# Side-chain swaps in a minibinder for a YiiD domain

The target was a bacterial YiiD C-terminal domain-containing protein.

Target sequence: SVLTLSGWALVSLRLRLAGHDAEVYVADSNLRYLAPVYEDLHAHAEAAEATGWDAFLNTFRQRRKARISIIATRPGADGKPAAEFSGRFVAFAKG

Starting minibinder sequence: SKKDAIAVATEMIKERAKELGDHSEEFANAFNGELSEVATSSNVEEAAEKAAQKFEKYFDEFSDGDQETAELFKERAIAFLVVLKDLLKNQ

Folding the sequences together gives this model.
């Protein structure tokens, strides 16, 4: 699903931009369809908590493994969420 | 930086595009060009929609008729575009 892949892409990109080469896996996930979904491009993914990225990157740098919770949404025709994803991603350093 | 994010995403797409065989470099170059246009646009959302339409055409062209591979690659490229448009917009 685009929502799950968007979460994966966000975590992977943030790690690469921070200079890390990592393997990223979804540990658990929940996906809800709330209304008919017509377009993929309007999806949005973000860390579930405001300080989530700082904690994630600090932990990864120190321990070469870290987890982060991601929320992704896709709006419907009325602007309200038509699909929601929530899940935890785990990253492991390569090498 | 916006330039670094585009470069990293292009590299990641190129790795995934190896399944397209000989077309992988052509696709990666097209992807990079479209992201660069989005990054310089005054309306990032509108530019991203145009880029997505162009990617639809590229997926059909570069998949050599393997519809399953084309759909998986399309989803990955769109996922990166979704993430990048938000990062580029917030600069």
């Amino acid at each position: 699903s685009v929502l799950t892949l968007s979460g994966w892409a966000l975590v992977s990109l943030r790690l690469r931009l921070a200079g890390h080469d990592a393997e990223v896996y979804v540990a658990d996930s929940n996906l809800r369809y709330l209304a008919p979904v017509y377009e993929d491009l309007h999806a949005h993914a973000e860390a579930a908590e405001a300080t989530g990225w700082d904690a994630f990157l600090n932990t990864f740098r120190q321990r070469r493994k870290a987890r982060i919770s991601i929320i992704a949404t896709r709006p419907g025709a009325d602007g309200k969420p038509a699909a929601e994803f929530s899940g935890r991603f785990v990253a492991f350093a390569k090498g | 930086s916006k330039k670094d994010a585009i470069a990293v995403a292009t590299e990641m797409i190129k790795e995934r595009a190896k399944e397209l065989g000989d077309h992988s470099e052509e696709f990666a170059n097209a992807f990079n060009g479209e992201l660069s246009e989005v990054a310089t646009s005054s309306n990032v959302e509108e530019a991203a929609e145009k880029a997505a339409q162009k990617f639809e055409k590229y997926f059909d062209e570069f998949s050599d008729g393997d519809q399953e591979t084309a759909e998986l690659f399309k989803e990955r490229a769109i996922a990166f575009l979704v993430v990048l448009k938000d990062l580029l917009k917030n600069q």

All structures and binding effects described here were predicted by computer, and none was measured in a laboratory.

## Helices 1 and 4 against the target

The first candidate carried V8A in binder helix 1 and V82I in helix 4. Predicted affinity increased over the starting design, making this the incumbent, the best design so far and the base for further swaps. Valine 8 had touched target L13, R16 and L17, whereas alanine kept only R16. I82 lay against target L41 and A43 as valine had, and its extra carbon may have filled that nonpolar patch better, although neither swap was tested alone.

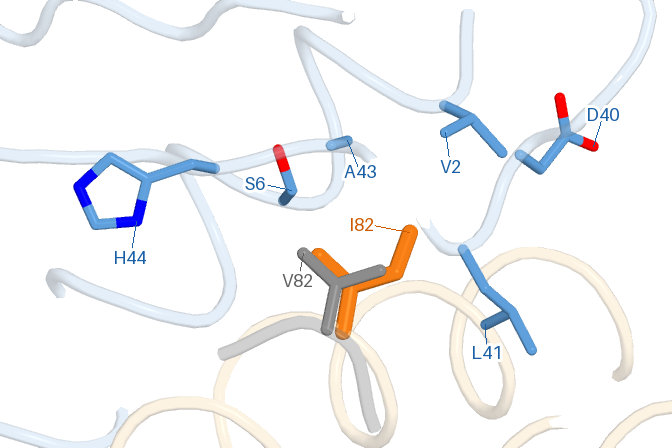
V82I near target L41, A43 and H44, with the old side chain in gray, the new one in orange and target residues in blue. These views use one predicted model apiece and draw its polar contacts as dashes; the text goes by what most predictions agree on, which may be fewer bonds.

Next came A5G and A9F in helix 1, with A52M in helix 3. Predicted binding was far weaker, and the incumbent stayed. The swapped positions kept similar contacts, but binder E49 lost target L41 and binder L84 lost target L13, which binder M12 picked up. Glycine may have loosened the helix, or the larger side chains may have crowded the binder's fold.

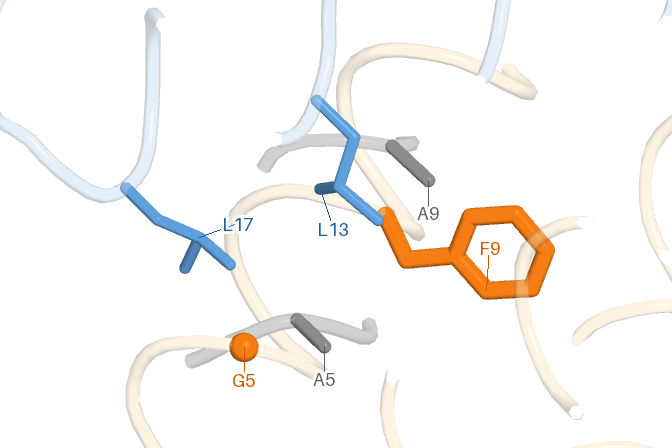
A5G and A9F beside target L13 and L17.

M12N in helix 1, with I82R and V83W in helix 4, was predicted to destabilize the complex severely and was discarded. No reliable bound structure emerged. The original side chains had all made packing contacts: M12 with target S12 and R16, I82 with L41 and A43, and V83 with S6, A9 and L10. Adding polarity, charge and bulk to these sites plausibly spoiled their fit.

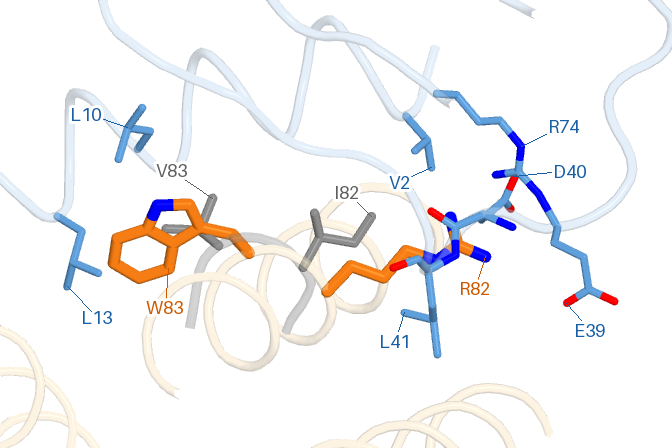
V83W and I82R with target L10, L13, E39 and L41.

The conservative pair R16K in helix 1 and I78V in helix 4 left predicted affinity about the same and was not kept. Lysine rested against target W8 as arginine had, both offering a hydrocarbon stem to the ring. Position 78 only grazed target L41 with either residue.

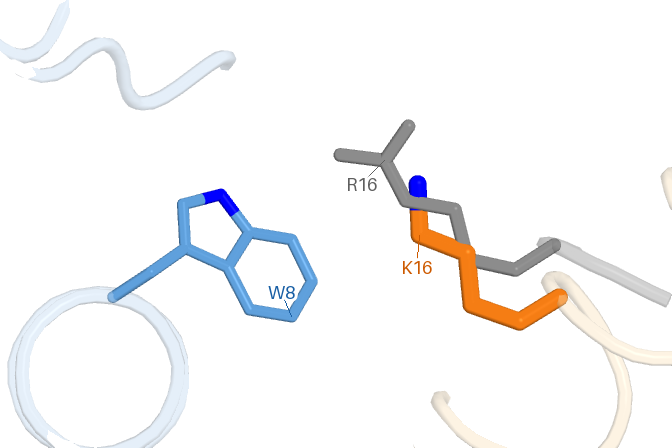
Binder swap R16K next to target W8.

Another candidate joined R16E in helix 1 to R76K and D86Q in helix 4. Predicted binding was stronger, and it became the incumbent. E16 still touched target W8, while K76 settled against target L5 and W8, where arginine had merely brushed L5. D86 had hydrogen-bonded to target H44; the longer glutamine leaned on H44 and bonded to the backbone of target A45. These gains may have outweighed the loss of binder L81's contact with target L41 and binder K85's bond to the target A43 backbone.

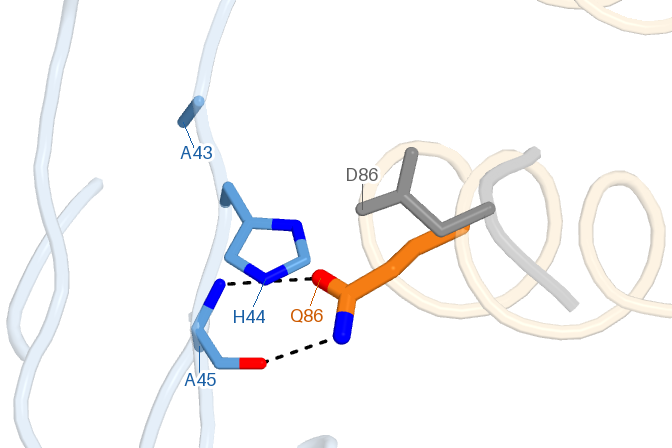
D86Q alongside target A43, H44 and A45.

## Around target R16 and the L41 loop

With D4S and A8Y in helix 1 and A52L in helix 3, predicted affinity decreased, so the incumbent stood. Serine gave up a faint contact with target L17, tyrosine reached target S12 as well as R16, and leucine stayed on target L41. The contacts did not readily explain the decline.

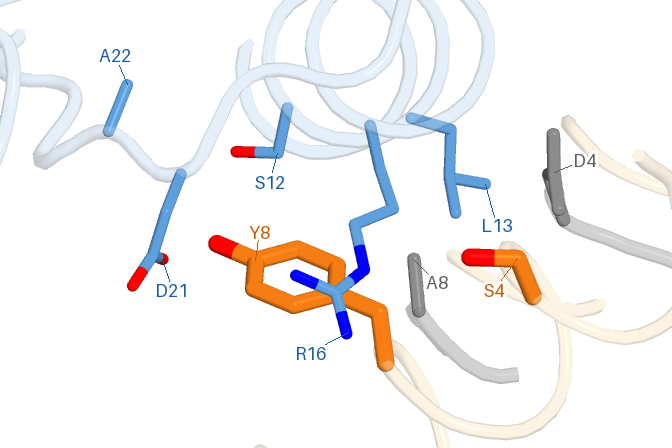
A8Y and D4S near target S12, L13 and R16, with the old binder laid onto the new pose.

Pairing E49S in helix 3 with K85R in helix 4 made no real difference to predicted binding, and neither was adopted. The short serine lost glutamate's hydrogen bond to target H42 and most of its contact with L41. Arginine kept lysine's bond to the target L41 backbone and added one to the A43 backbone, so loss and gain may have cancelled.

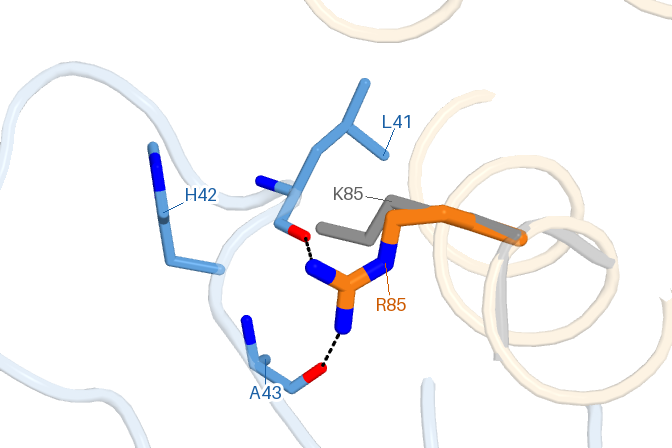
K85R facing target L41, H42 and A43.

E15Y and E16I in helix 1 were tried with A48L in helix 3. Predicted binding was weaker, and the swaps were dropped. Tyrosine forfeited E15's salt bridge to target R16 and only skimmed target K94. I16 hardly reached target W8, and position 48 remained marginal at target L41. Binder M12 also came away from target S12, L13 and R16, suggesting that this stretch of helix 1 sat less snugly.

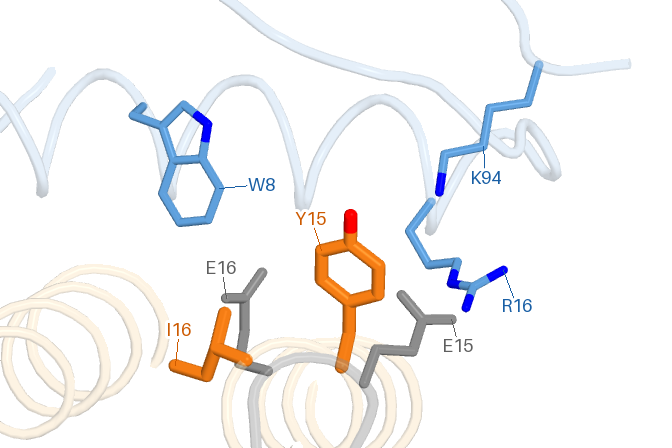
E15Y and E16I with target W8, R16 and K94.

## Helix 4 and the target's nonpolar surface

Combining E11H in helix 1 with A79L in helix 4 sharply decreased predicted affinity, leaving the incumbent in place. The candidate could not be positioned on the target with confidence. E11 had formed a salt bridge with target R16, which histidine could not replace, and A79 had sat against target L5, where leucine may have been too large.

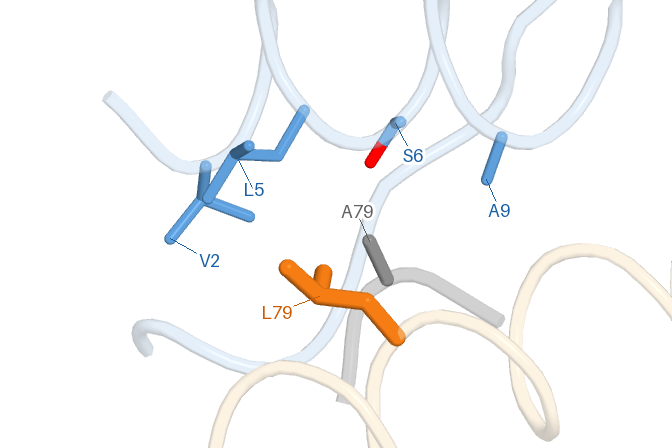
A79L among target V2, L5, S6 and A9.

The helix 4 swaps I82W and L84A were predicted to destabilize the complex and were set aside. Tryptophan lay against target H42 instead of L41 and A43, while position 84 stayed at the fringe of target L13. Binder A52 lost target L41, binder V83 lost target S6, and the E11 salt bridge broke. The large ring may have pushed the surfaces out of register.

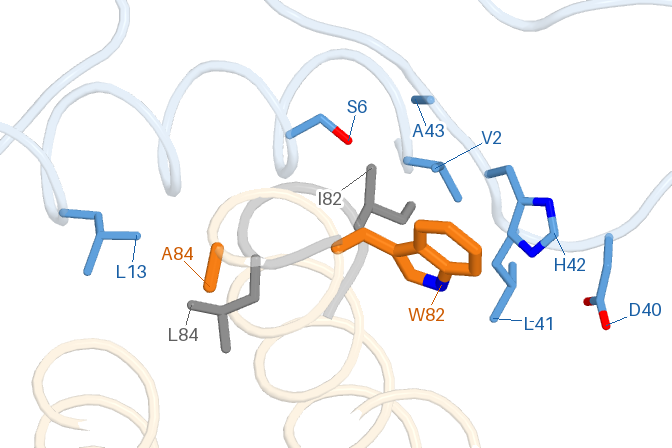
I82W and L84A with target L13, L41, H42 and A43.

A candidate bearing E49N in helix 3 and F80E and V83A in helix 4 had weaker predicted binding and was not retained. N49 preserved a hydrogen bond to target H42. Phenylalanine 80 had covered target W8 and A9, which glutamate scarcely touched, and alanine 83 kept target A9 and L10 but lost S6 and L13. Less nonpolar burial under helix 4 was a likely cost.

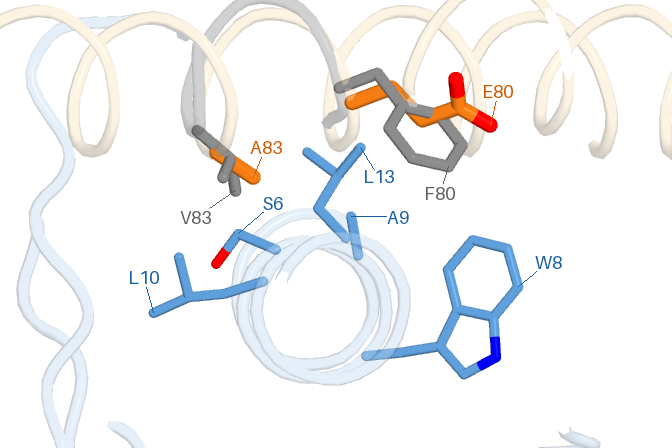
V83A and F80E opposite target S6, W8, A9, L10 and L13.

When A9S and E11D in helix 1 accompanied A79T in helix 4, predicted affinity decreased steeply, and the incumbent held. Binder position 9 remained peripheral to target L13, and the shorter aspartate lost the salt bridge to target R16. Threonine touched target S6 in addition to L5, but binder K76 lost target L5 and W8. A branched side chain at 79 may have wedged this part of the helix away.

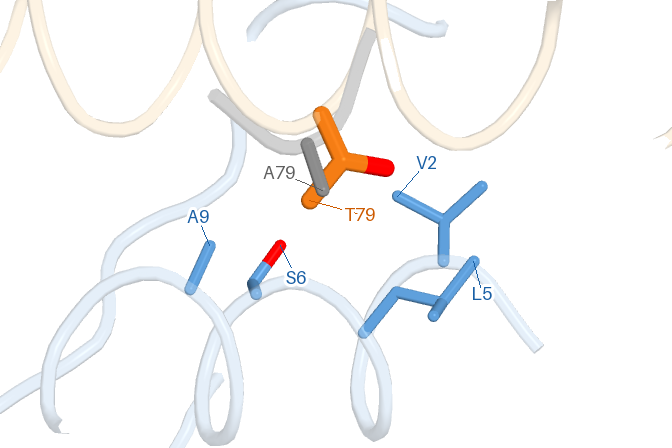
A79T beside target V2, L5, S6 and A9.

L84Y and K85N, neighbors in helix 4, gave far weaker predicted binding and were discarded. There was no trustworthy model of the new contacts. Leucine had only grazed target L13, while lysine had hydrogen-bonded to the target L41 backbone. Asparagine may have fallen short of that loop, or tyrosine may have disturbed the binder's own packing.

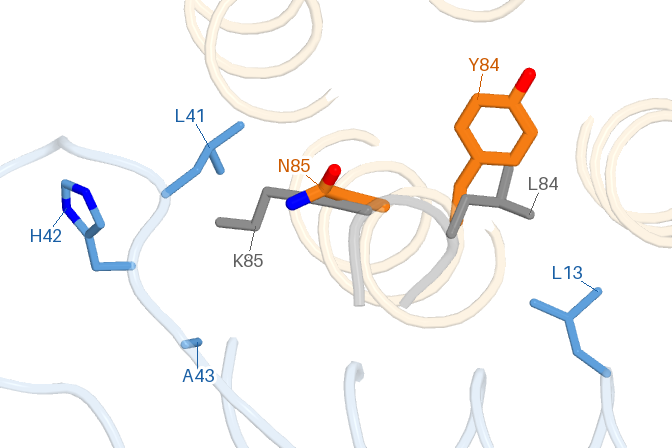
K85N and L84Y with target L13, L41, H42 and A43.

A8N and E16K in helix 1, together with A79V in helix 4, were predicted to destabilize the complex greatly, and none was kept. The bound arrangement was again uncertain. In the incumbent these positions had touched target R16, W8 and L5, respectively. Like leucine and threonine, valine at 79 came with a large decline, suggesting a tight space, though other swaps were always present.

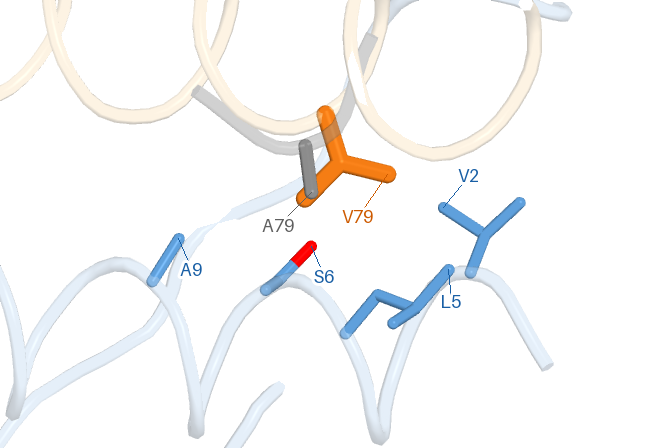
A79V near target V2, L5, S6 and A9.

## Along the target helix from S6 to L17

The helix 1 pair A8M and M12L left predicted binding essentially unchanged, so the incumbent remained. Methionine 8 added target L17 to alanine's contact with R16, and leucine 12 kept the contacts with target S12, L13 and R16. Both sites seemed to accept more than one aliphatic shape.

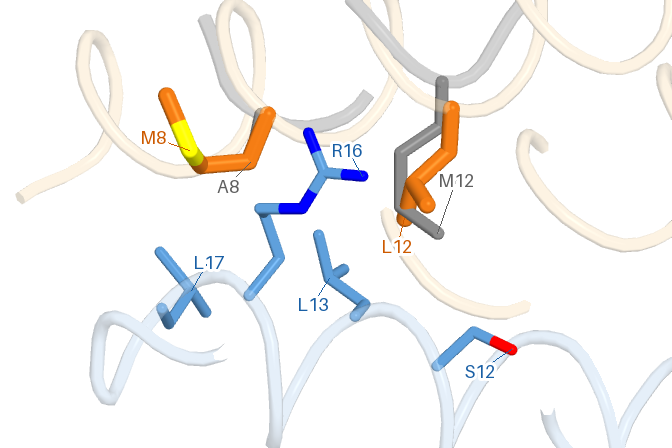
M12L and A8M along target S12, L13, R16 and L17.

E56N in helix 3 was combined with V83T and Q86D in helix 4. Predicted affinity decreased, and the candidate was dropped. Position 56 had no consistent target contact before or after. Threonine hydrogen-bonded to the target S6 backbone and kept A9 and L10, but lost L13. Aspartate bonded to target H44 and gave up glutamine's bond to the A45 backbone. A hydroxyl in a largely nonpolar site and the shorter reach at 86 could each have contributed.

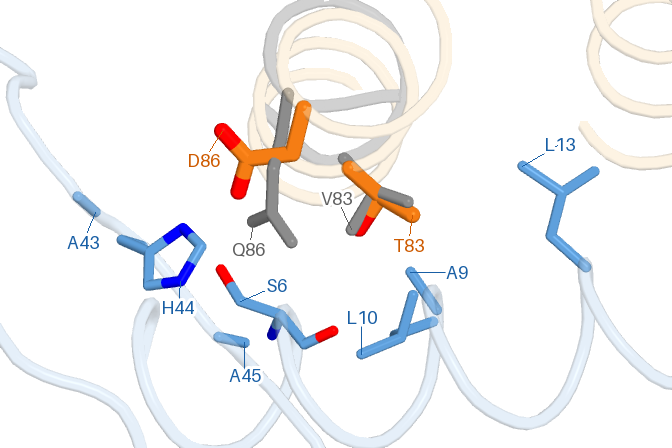
V83T and Q86D with target S6, A9, L10, L13, H44 and A45.

With A5M in helix 1 and L84H in helix 4, predicted affinity held roughly level, and neither swap was carried forward. Methionine only brushed target L13 and L17, where alanine had rested on L17. Histidine lost leucine's faint contact with target L13. Neither position appeared to bear much of the interface.

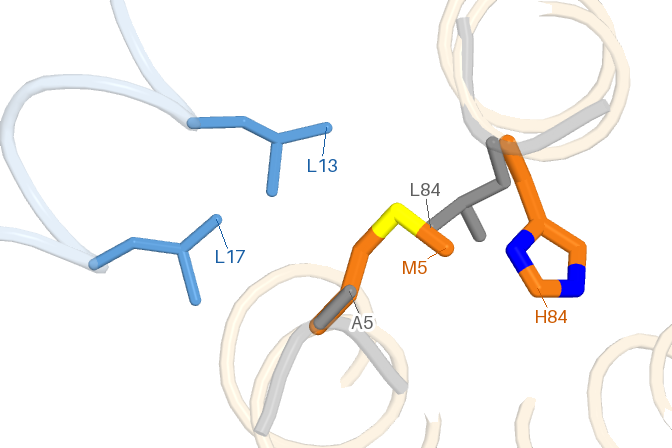
A5M and L84H near target L13 and L17.

V83I and L87H, both in helix 4, were predicted to leave the complex about as stable as before and were not adopted. Isoleucine matched valine's contacts with target S6, A9, L10 and L13, consistent with their similar branched, nonpolar shapes. Position 87 traded glancing contacts with target L10 and L13 for one with L17.

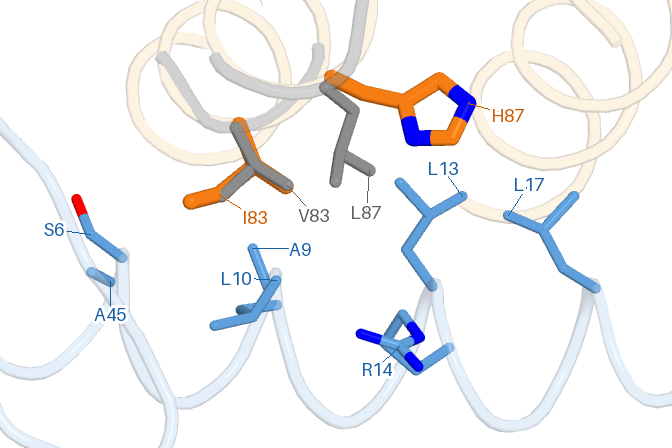
V83I and L87H facing target S6, A9, L10, L13 and L17.

Then came M12I in helix 1, E56K in helix 3 and F80L in helix 4. Together they were predicted to stabilize the complex, and the candidate became the incumbent. I12 kept target S12 and L13 while exchanging R16 for W8, and L80 added target L13 to phenylalanine's W8 and A9. K56 just reached the oppositely charged target E39. Binder E11 still touched target R16 but lost its salt bridge, while binder E15 gained one with target K94. A closer fit around target W8 and L13 may have helped, but no single swap could be credited.

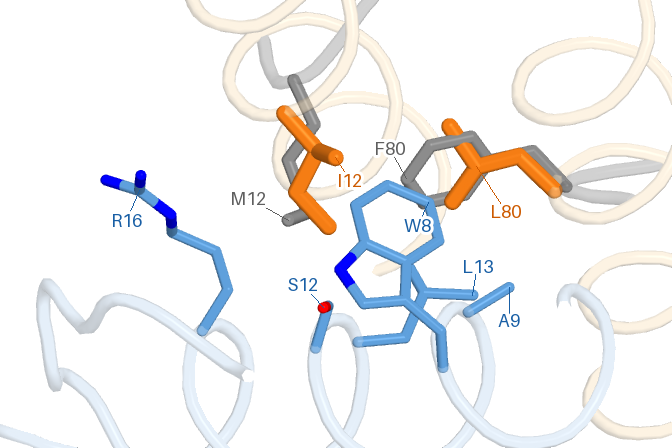
M12I and F80L with target W8, A9, S12, L13 and R16.

## The whole interface

That last incumbent was the best design overall, with a confidently modelled interface and far stronger predicted binding than the start. It carried V8A, M12I, R16E, E56K, R76K, F80L, V82I and D86Q.

Final sequence: SKKDAIAAATEIIKEEAKELGDHSEEFANAFNGELSEVATSSNVEEAAEKAAQKFKKYFDEFSDGDQETAELFKEKAIALLIVLKQLLKNQ

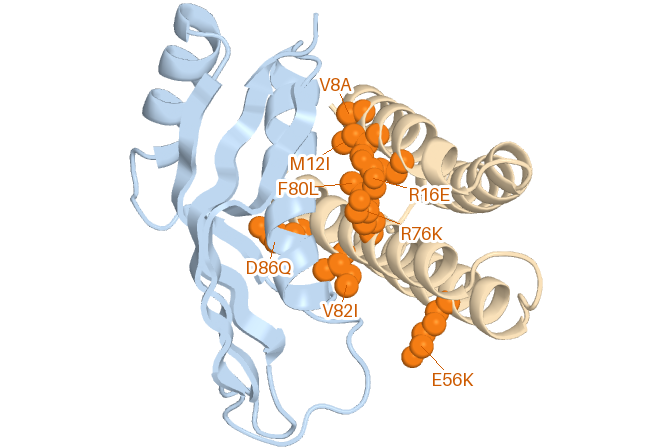
The final complex, with the target in pale blue, the binder in pale orange and side chains that differ from the start as orange spheres.

The predictions favored a core of medium-sized aliphatic side chains: binder I12 and L80 against target W8 and L13, valine or isoleucine at 83 against target S6, A9, L10 and L13, and I82 against target L41 and A43. Binder position 79, facing target L5, fared best as a small alanine. Around this core they favored long polar side chains, with binder K76 lying across target L5 and W8, Q86 reaching the target A45 backbone, and E15 pairing with a positive target residue.

Because swaps always came in groups, the cautions were also inferences. The predictions argued against enlarging binder A79 or A52, placing tryptophan at 82 or 83, shrinking 83 to alanine, and putting polar or charged groups at 12, 80, 82 or 83. At those core positions, they favored nonpolar side chains just large enough to fill the space.